# Substitutions in a minibinder against ribonuclease VapC

The target is ribonuclease VapC from Hyphomicrobiales: MFLVDTNVISALAPSKRQNFELLVEWLDKIGPQLFLSVISAAEVKSGIAKAEREGATTKARRLKEWWESIEYLYAQNLLPFDLKCAHAAGHMLDHSRAHPPGFEDIAIAATAQVHGLTVLTRNLRHFQPLGVRALDPFDALPES

The starting binder: MKFKFSALPVNVDADIKVEGDKLVIDVKVKEKGEPEEEHTVTVSNDKDYPKFSVTLKNGDTLHAVVQLERNEDNPNVVTPIRLRGRLRRAQ

In silico complex, binder last:
């Protein structure tokens, strides 16, 4: 079972130049095994707020409508960041203190550890040092 | 326009017609060993990702999203380009 990092979720975003058809089909097929983090919701909302502040209102509307569709489809698999996740994140912060990844990556890794999930990410180098299993589905698709 | 997707353990076939400001969606749901179900849903096409749900005879619900592409010169002209769905078991 997998926890999807925000950069992989973006493969589902609207783009006519997106070349991820096999990945999209695979994610749709294994949907019940896919989990999302509320941290990704925060990252997406931050991007929408930035687009609004910069006056990119059409971009902001499209992103908002898209993200609402993701929340609709994945509603039962959206994981909270609870106290167990916070404890795991604290250990990861200390372990990575020499070269810390962003807290968003630490929070996602902590959520994956608590729930025994493999992280799907394009940034393997951010997750592997945190002691969680990670795969880049853009390089190779896991066996279904 | 016709779409297919798998929302394991069901397979879904849908026919989506654009009728003015609405989509008329005929959904056929098939699970191995079960009779096929057919449902019709009408939704507004005013957003890029119209959402709908279908309650099956066994109480399960299919939750689906249509992705629309809008003509840049005439935003009232829409084309369904993708259909995604998830099955929720009743219990």
């Amino acid at each position: 079972m997998f926890l999807v990092d925000t950069n992989v979720i973006s493969a589902l975003a609207p783009s006519k130049r997106q070349n991820f058809e096999l990945l999209v089909e695979w994610l749709d097929k294994i949907g019940p095994q896919l989990f999302l983090s509320v941290i990704s919701a925060a990252e997406v909302k931050s991007g929408i707020a930035k687009a609004e502040r910069e006056g990119a209102t059409t971009k902001a509307r499209r992103l908002k409508e898209w993200w609402e569709s993701i929340e609709y489809l994945y509603a039962q698999n959206l994981l909270p960041f609870d106290l167990k996740c916070a404890h795991a994140a604290g250990h990861m912060l200390d372990h990575s203190r020499a070269h810390p990844p962003g807290f968003e990556d630490i929070a996602i890794a902590a959520t994956a550890q608590v729930h025994g999930l493999t992280v799907l990410t394009r940034n393997l180098r951010h997750f592997q040092p945190l002691g969680v299993r990670a795969l880049d589905p853009f390089d190779a698709l896991p066996e279904s | 326009m016709k779409f297919k997707f798998s929302a394991l353990p069901v397979n879904v076939d849908a026919d989506i017609k654009v009728e003015g400001d609405k989509l008329v969606i005929d959904v056929k749901v098939k699970e191995k060993g079960e009779p096929e179900e057919e449902h019709t849903v009408t939704v507004s096409n005013d957003k890029d990702y119209p959402k709908f749900s279908v309650t099956l005879k066994n109480g399960d619900t299919l939750h689906a999203v249509v992705q629309l592409e809008r003509n840049e010169d005439n935003p009232n002209v829409v084309t369904p380009i993708r259909l995604r769905g998830r099955l929720r078991r009743a219990q």

Every structure and binding effect described here is computed, not measured.

## 1. Positions 49, 63 and 86

What happens when the binder changes tyrosine 49 to phenylalanine, histidine 63 to lysine and arginine 86 to methionine?

Prediction: The calculation favors this variant over the start, making it the incumbent, on which the next variant is built. Binder Phe49 keeps its loop against target Pro14, Glu65 and Trp66 but leaves Ser69. Binder Lys63 hydrogen-bonds to the backbone of target Tyr72, and binder Met86 replaces a hydrogen bond to target Tyr74 with packing. Less polar side chains at 49 and 86 may suit these hydrophobic patches, though no substitution can be credited alone.

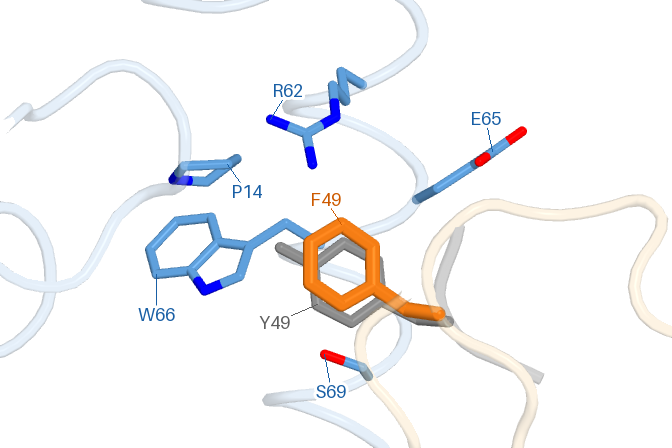
Tyrosine 49 (gray) to phenylalanine (orange), with target Pro14, Glu65, Trp66 and Ser69 in blue. The close-ups each come from a single predicted structure, whose polar contacts are dashed; only those that persist from model to model count as bonds in the text.

## 2. Positions 51, 85 and 86

What about lysine 51 to tyrosine, glycine 85 to proline and methionine 86 to glutamate?

Prediction: Predicted binding is much weaker than the incumbent's. Binder Tyr51 gains a hydrogen bond to target Glu68, but position 86 loses target Gly31 and Tyr74, keeping only Leu73. Charge beside that leucine may be costly, and proline may distort the binder's strand.

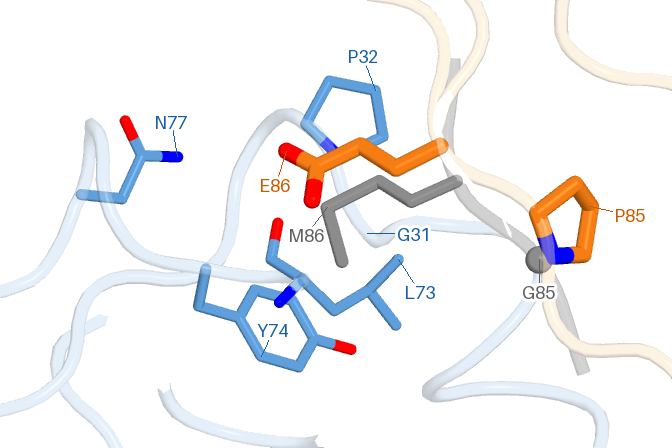
Methionine 86 to glutamate and glycine 85 to proline, with target Gly31, Leu73 and Tyr74.

## 3. Position 67

Does changing the binder's glutamine 67 to glutamate matter?

Prediction: Predicted binding is about the same, so the incumbent stays. Glutamine only grazes target Arg62, whereas glutamate forms salt bridges with target Arg17 and Arg62. The cost of stripping water from these charges may cancel their attraction.

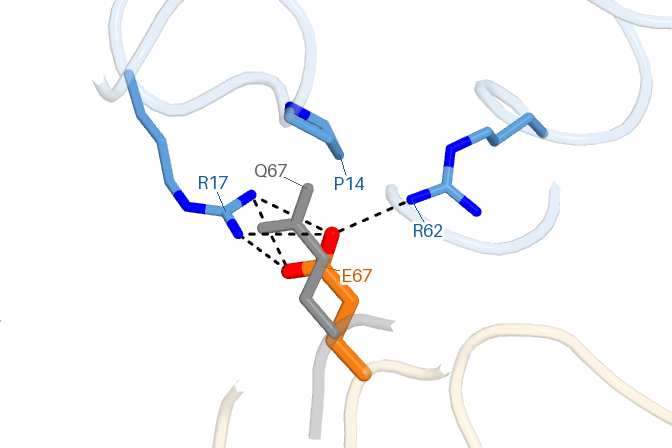
Glutamine 67 to glutamate, with target Pro14, Arg17 and Arg62.

## 4. Position 51

How does the binder respond to changing lysine 51 to arginine?

Prediction: The calculation has no real preference, and lysine remains. Both long, positive side chains lie against target Tyr72, apparently doing the same job.

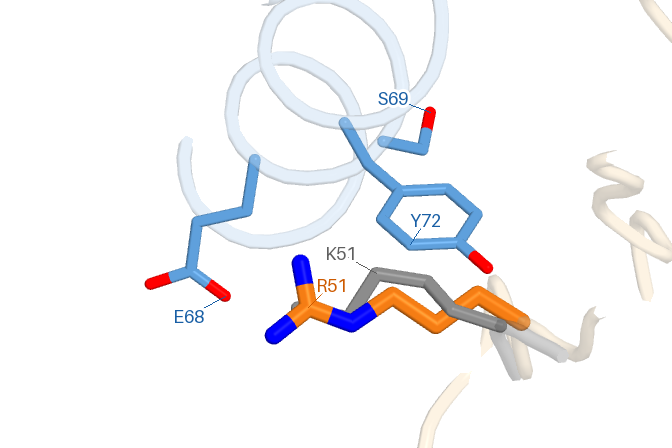
Lysine 51 to arginine, with target Glu68, Ser69 and Tyr72.

## 5. Position 49

What if the binder's loop changes phenylalanine 49 to valine?

Prediction: This variant is strongly disfavored by the calculation. Valine stays against target Glu65 and makes a backbone hydrogen bond to it, but loses target Pro14 and Trp66. Although hydrophobic, it seems too short to reach those rings.

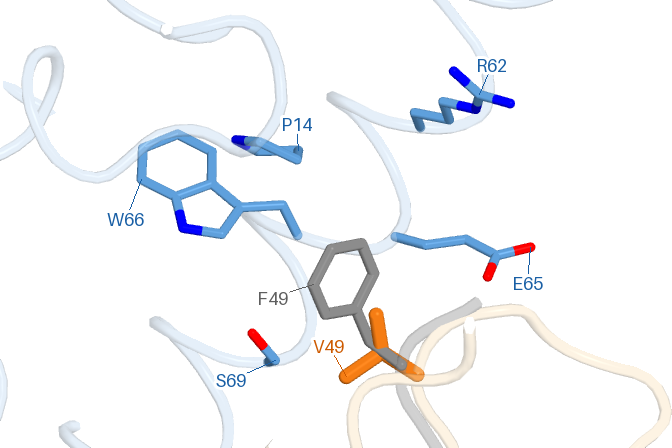
Phenylalanine 49 to valine, with target Pro14, Glu65 and Trp66.

## 6. Position 49

And phenylalanine 49 to histidine?

Prediction: Computed binding is weaker than the incumbent's. Histidine touches target Trp66 and Ser69 but gives up Pro14 and Glu65, while binder Ser6 and Leu8 lose their backbone hydrogen bonds with target Lys29. A smaller, more polar ring appears to fill this site less well.

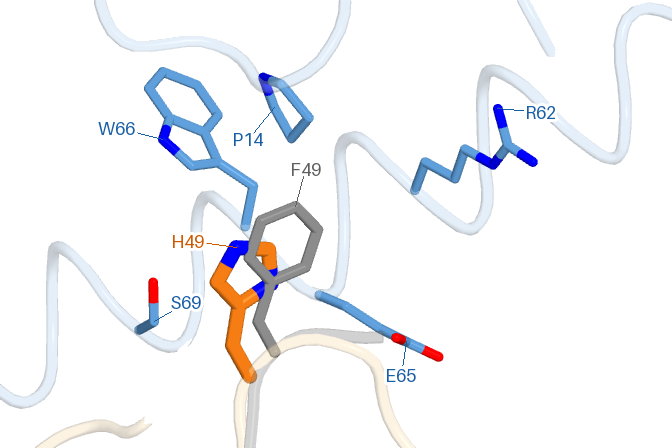
Phenylalanine 49 to histidine, with target Pro14, Glu65, Trp66 and Ser69.

## 7. Positions 48, 49 and 65

What comes of combining aspartate 48 to asparagine, phenylalanine 49 to methionine and valine 65 to leucine?

Prediction: The calculation disfavors the combination. The binder's neutral Asn48 lacks aspartate's salt bridges to target Arg61 and Arg62, and its Met49 merely brushes target Ser69. Binder Leu65 keeps valine's contacts with target Ser69 and Leu73, so the loop substitutions are the likelier cause.

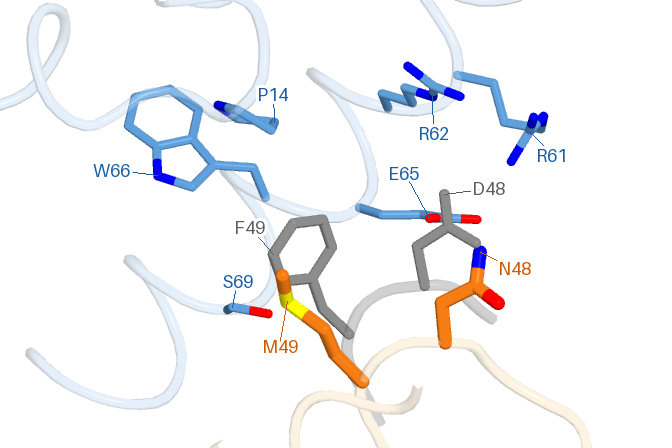
Aspartate 48 to asparagine and phenylalanine 49 to methionine, with target Arg61, Arg62 and Trp66.

## 8. Position 48

What does aspartate 48 to lysine do on its own?

Prediction: Predicted binding weakens. The backbone hydrogen bond to target Glu65 survives, but the salt bridges to target Arg61 and Arg62 vanish. Pairing with those arginines seems to outweigh the binder aspartate's repulsion from target Glu65.

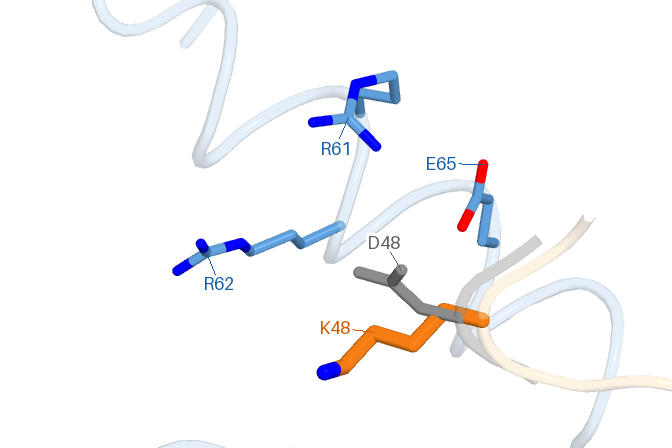
Aspartate 48 to lysine, with target Arg61, Arg62 and Glu65.

## 9. Positions 49, 64 and 87

How do phenylalanine 49 to isoleucine, alanine 64 to proline and leucine 87 to glycine fare together?

Prediction: They are disfavored by the calculation. Binder Ile49 meets target Trp66 and Ser69 but misses Pro14 and Glu65, and binder Lys63 loses its hydrogen bond to target Tyr72. Positions 64 and 87 scarcely reach the target, yet proline and glycine could unsettle their strands.

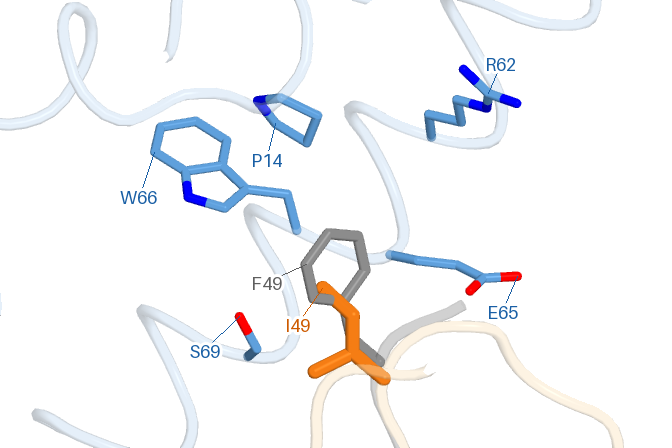
Phenylalanine 49 to isoleucine, with target Pro14, Glu65, Trp66 and Ser69.

## 10. Position 64

What about changing the binder's alanine 64 to leucine?

Prediction: Predicted binding is stronger, and this variant becomes the incumbent. Like alanine, leucine only skims target Tyr72 and Leu73, although neighboring binder Lys63 now rests against that Leu73. The substitution may steady the strand, but the contacts do not fully explain the gain.

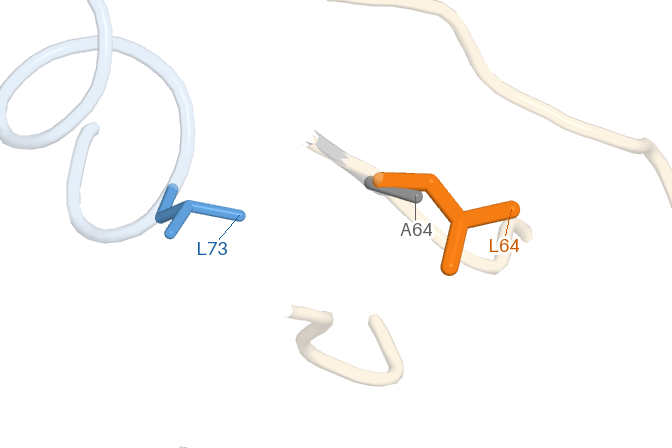
Alanine 64 to leucine, with target Leu73.

## 11. Position 53

Does serine 53 to alanine make a difference to the binder?

Prediction: The calculation puts it level with the new incumbent, which stays. Either residue makes only glancing contact with target Tyr72, suggesting that the serine hydroxyl contributes little.

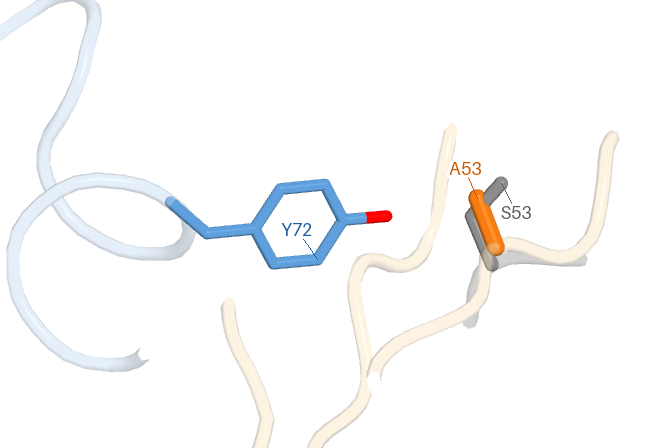
Serine 53 to alanine, with target Tyr72.

## 12. Position 65

What follows from valine 65 to glutamate?

Prediction: Modelled binding is far weaker. Glutamate retains target Ser69 but loses Leu73, and binder Arg84 parts from target Val24. Valine probably supplies a nonpolar partner for that leucine, which a carboxylate cannot.

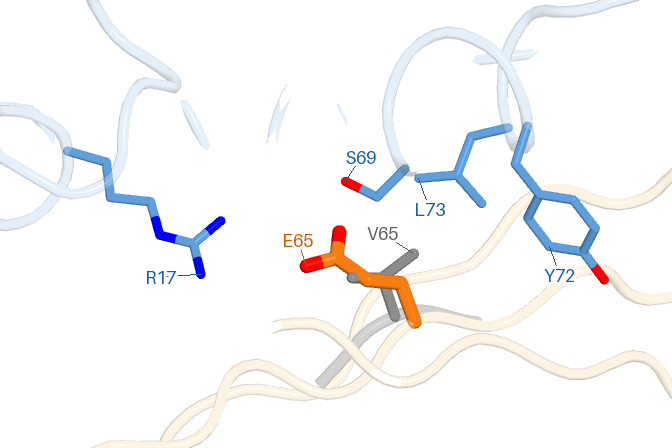
Valine 65 to glutamate, with target Ser69, Tyr72 and Leu73.

## 13. Position 7

How does alanine 7 to serine compare with the incumbent?

Prediction: Predicted binding hardly moves, and alanine is kept. Both sit at the fringe of target Asp28 and Lys29. Binder Met86 picks up target Pro32, with no evident benefit.

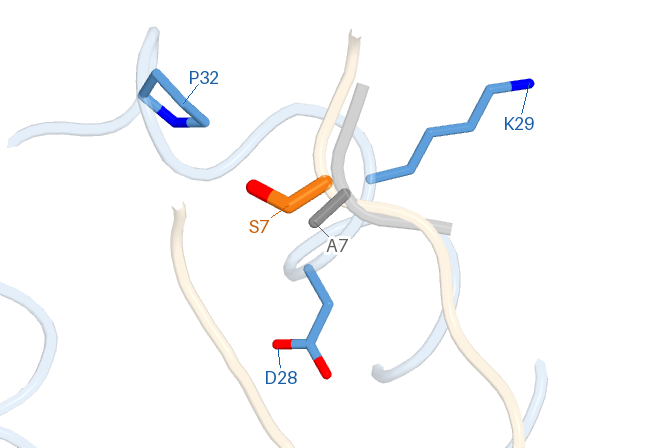
Alanine 7 to serine, with target Asp28, Lys29 and Pro32.

## 14. Position 38

What if the binder changes glutamate 38 to threonine?

Prediction: The calculation is essentially indifferent, leaving the incumbent in place. Neither residue has lasting contact with the target, which is probably why removing the charge matters so little.

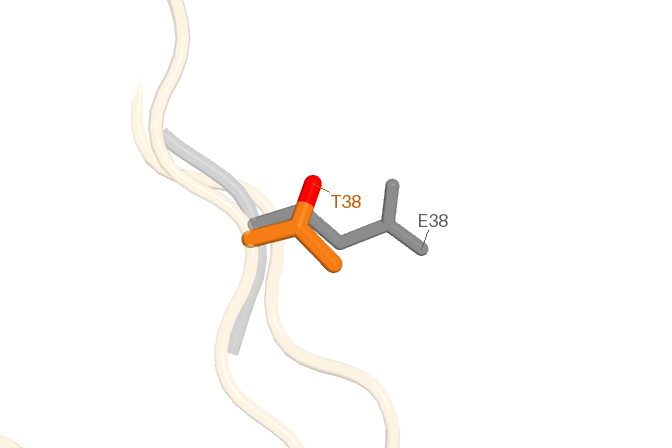
Glutamate 38 to threonine, with no target residue near enough to draw.

## 15. Position 84

What is the effect of arginine 84 to serine?

Prediction: Weaker binding is predicted. The binder's arginine lies against target Val24 and Asp28 and forms a salt bridge with the latter, while serine hardly reaches the target. Both length and positive charge plausibly count here.

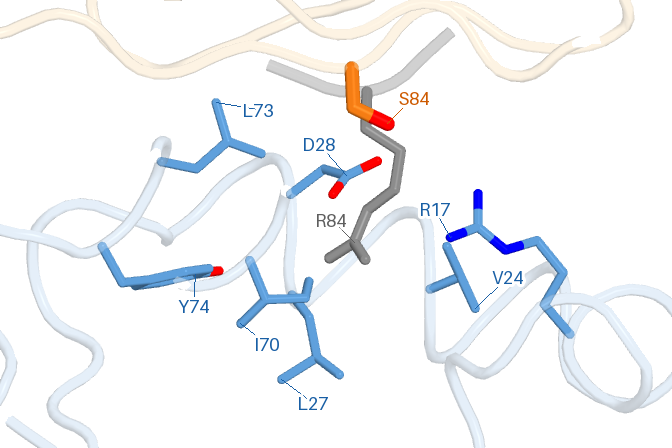
Arginine 84 to serine, with target Val24, Asp28 and Leu73.

## 16. Positions 47, 49 and 82

Where do lysine 47 to arginine, phenylalanine 49 to histidine and arginine 82 to glutamine lead?

Prediction: The calculation strongly disfavors this variant. Binder Arg47 preserves contact with target Glu65, and binder Gln82 meets target Arg17. However, binder His49 loses target Pro14, and binder Asp48 loses its salt bridge to target Arg62. Histidine, disfavored alone in variant 6, probably explains part of the drop.

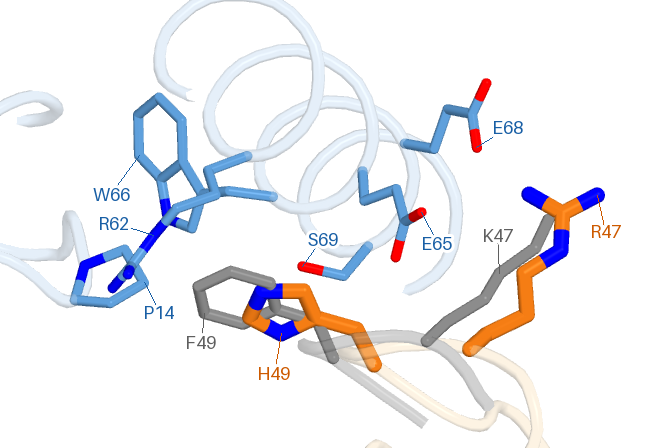
Phenylalanine 49 to histidine and lysine 47 to arginine, with target Pro14, Arg62, Glu65 and Trp66.

## 17. Position 17

Does changing the binder's lysine 17 to glutamate matter?

Prediction: Computed binding is much the same, and lysine stays. Neither side chain engages the target consistently, so the charge reversal seems to go unfelt.

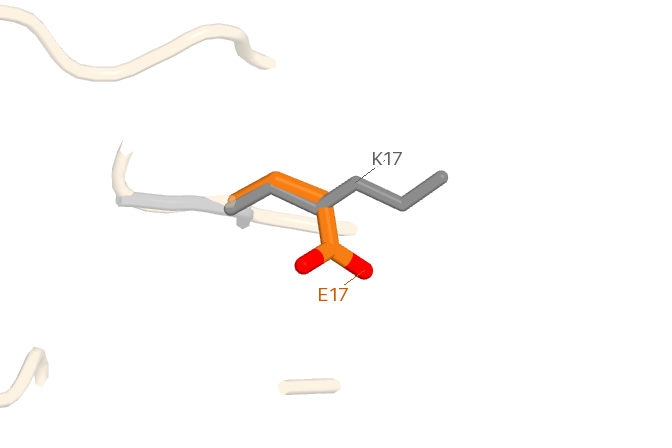
Lysine 17 to glutamate, with no target residue near enough to draw.

## 18. Position 53

What about serine 53 to valine?

Prediction: The variant is neither favored nor disfavored by the calculation, and the incumbent stands. Valine, like serine, only brushes target Tyr72. Binder Met86 gains target Pro32 while binder Lys63 loses target Leu73, possibly an even trade.

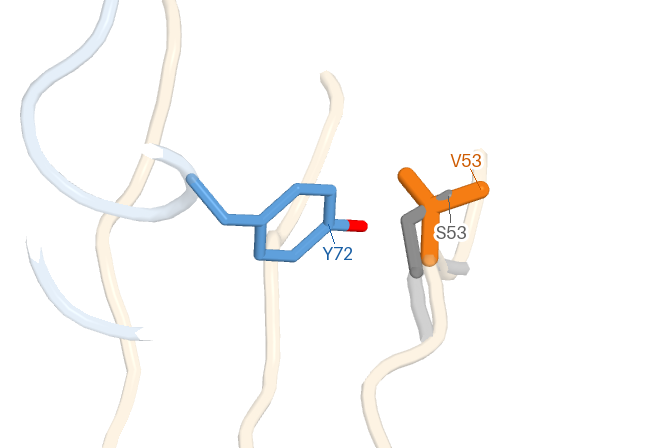
Serine 53 to valine, with target Tyr72.

## What does this target want from a binder?

The best design overall is variant 10, which carries tyrosine 49 to phenylalanine, histidine 63 to lysine, alanine 64 to leucine and arginine 86 to methionine. Its predicted binding is stronger than the starting binder's, and its interface is modelled with confidence.

Its sequence: MKFKFSALPVNVDADIKVEGDKLVIDVKVKEKGEPEEEHTVTVSNDKDFPKFSVTLKNGDTLKLVVQLERNEDNPNVVTPIRLRGMLRRAQ

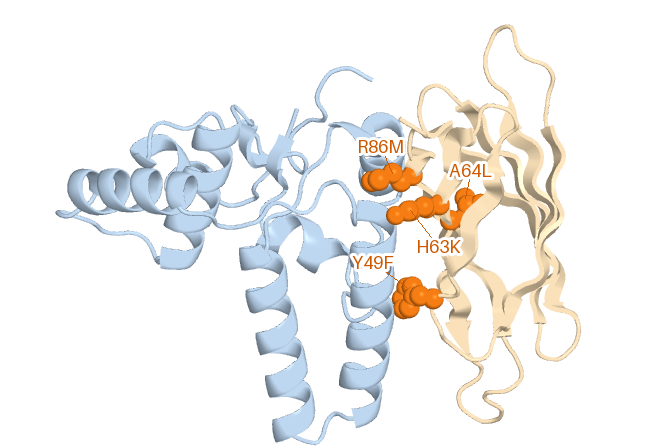
The final complex, with the target pale blue, the binder pale orange and the substituted side chains as orange spheres.

In the binder's loop, the predictions favor a large, nonpolar ring at 49 against target Pro14 and Trp66, and a negative charge at 48 facing target Arg61 and Arg62. On the strands, they favor a hydrophobic residue at 65 beside target Leu73, a long, positive side chain at 84 for target Asp28, and leucine at 64, perhaps acting indirectly. Binder Lys63 and Met86 cover target Tyr72, Leu73 and Tyr74, though their benefit is seen only together with Phe49. Binder Ser6 and Leu8 hold target Lys29 through backbone hydrogen bonds.

The predictions argue against shrinking binder position 49 or 84, reversing the charge at 48, and putting glutamate at 65. Strand prolines and glutamate at 86 are also suspect, but appear only in combinations. Substitutions at the margins mostly change little, and even new salt bridges need not strengthen predicted binding.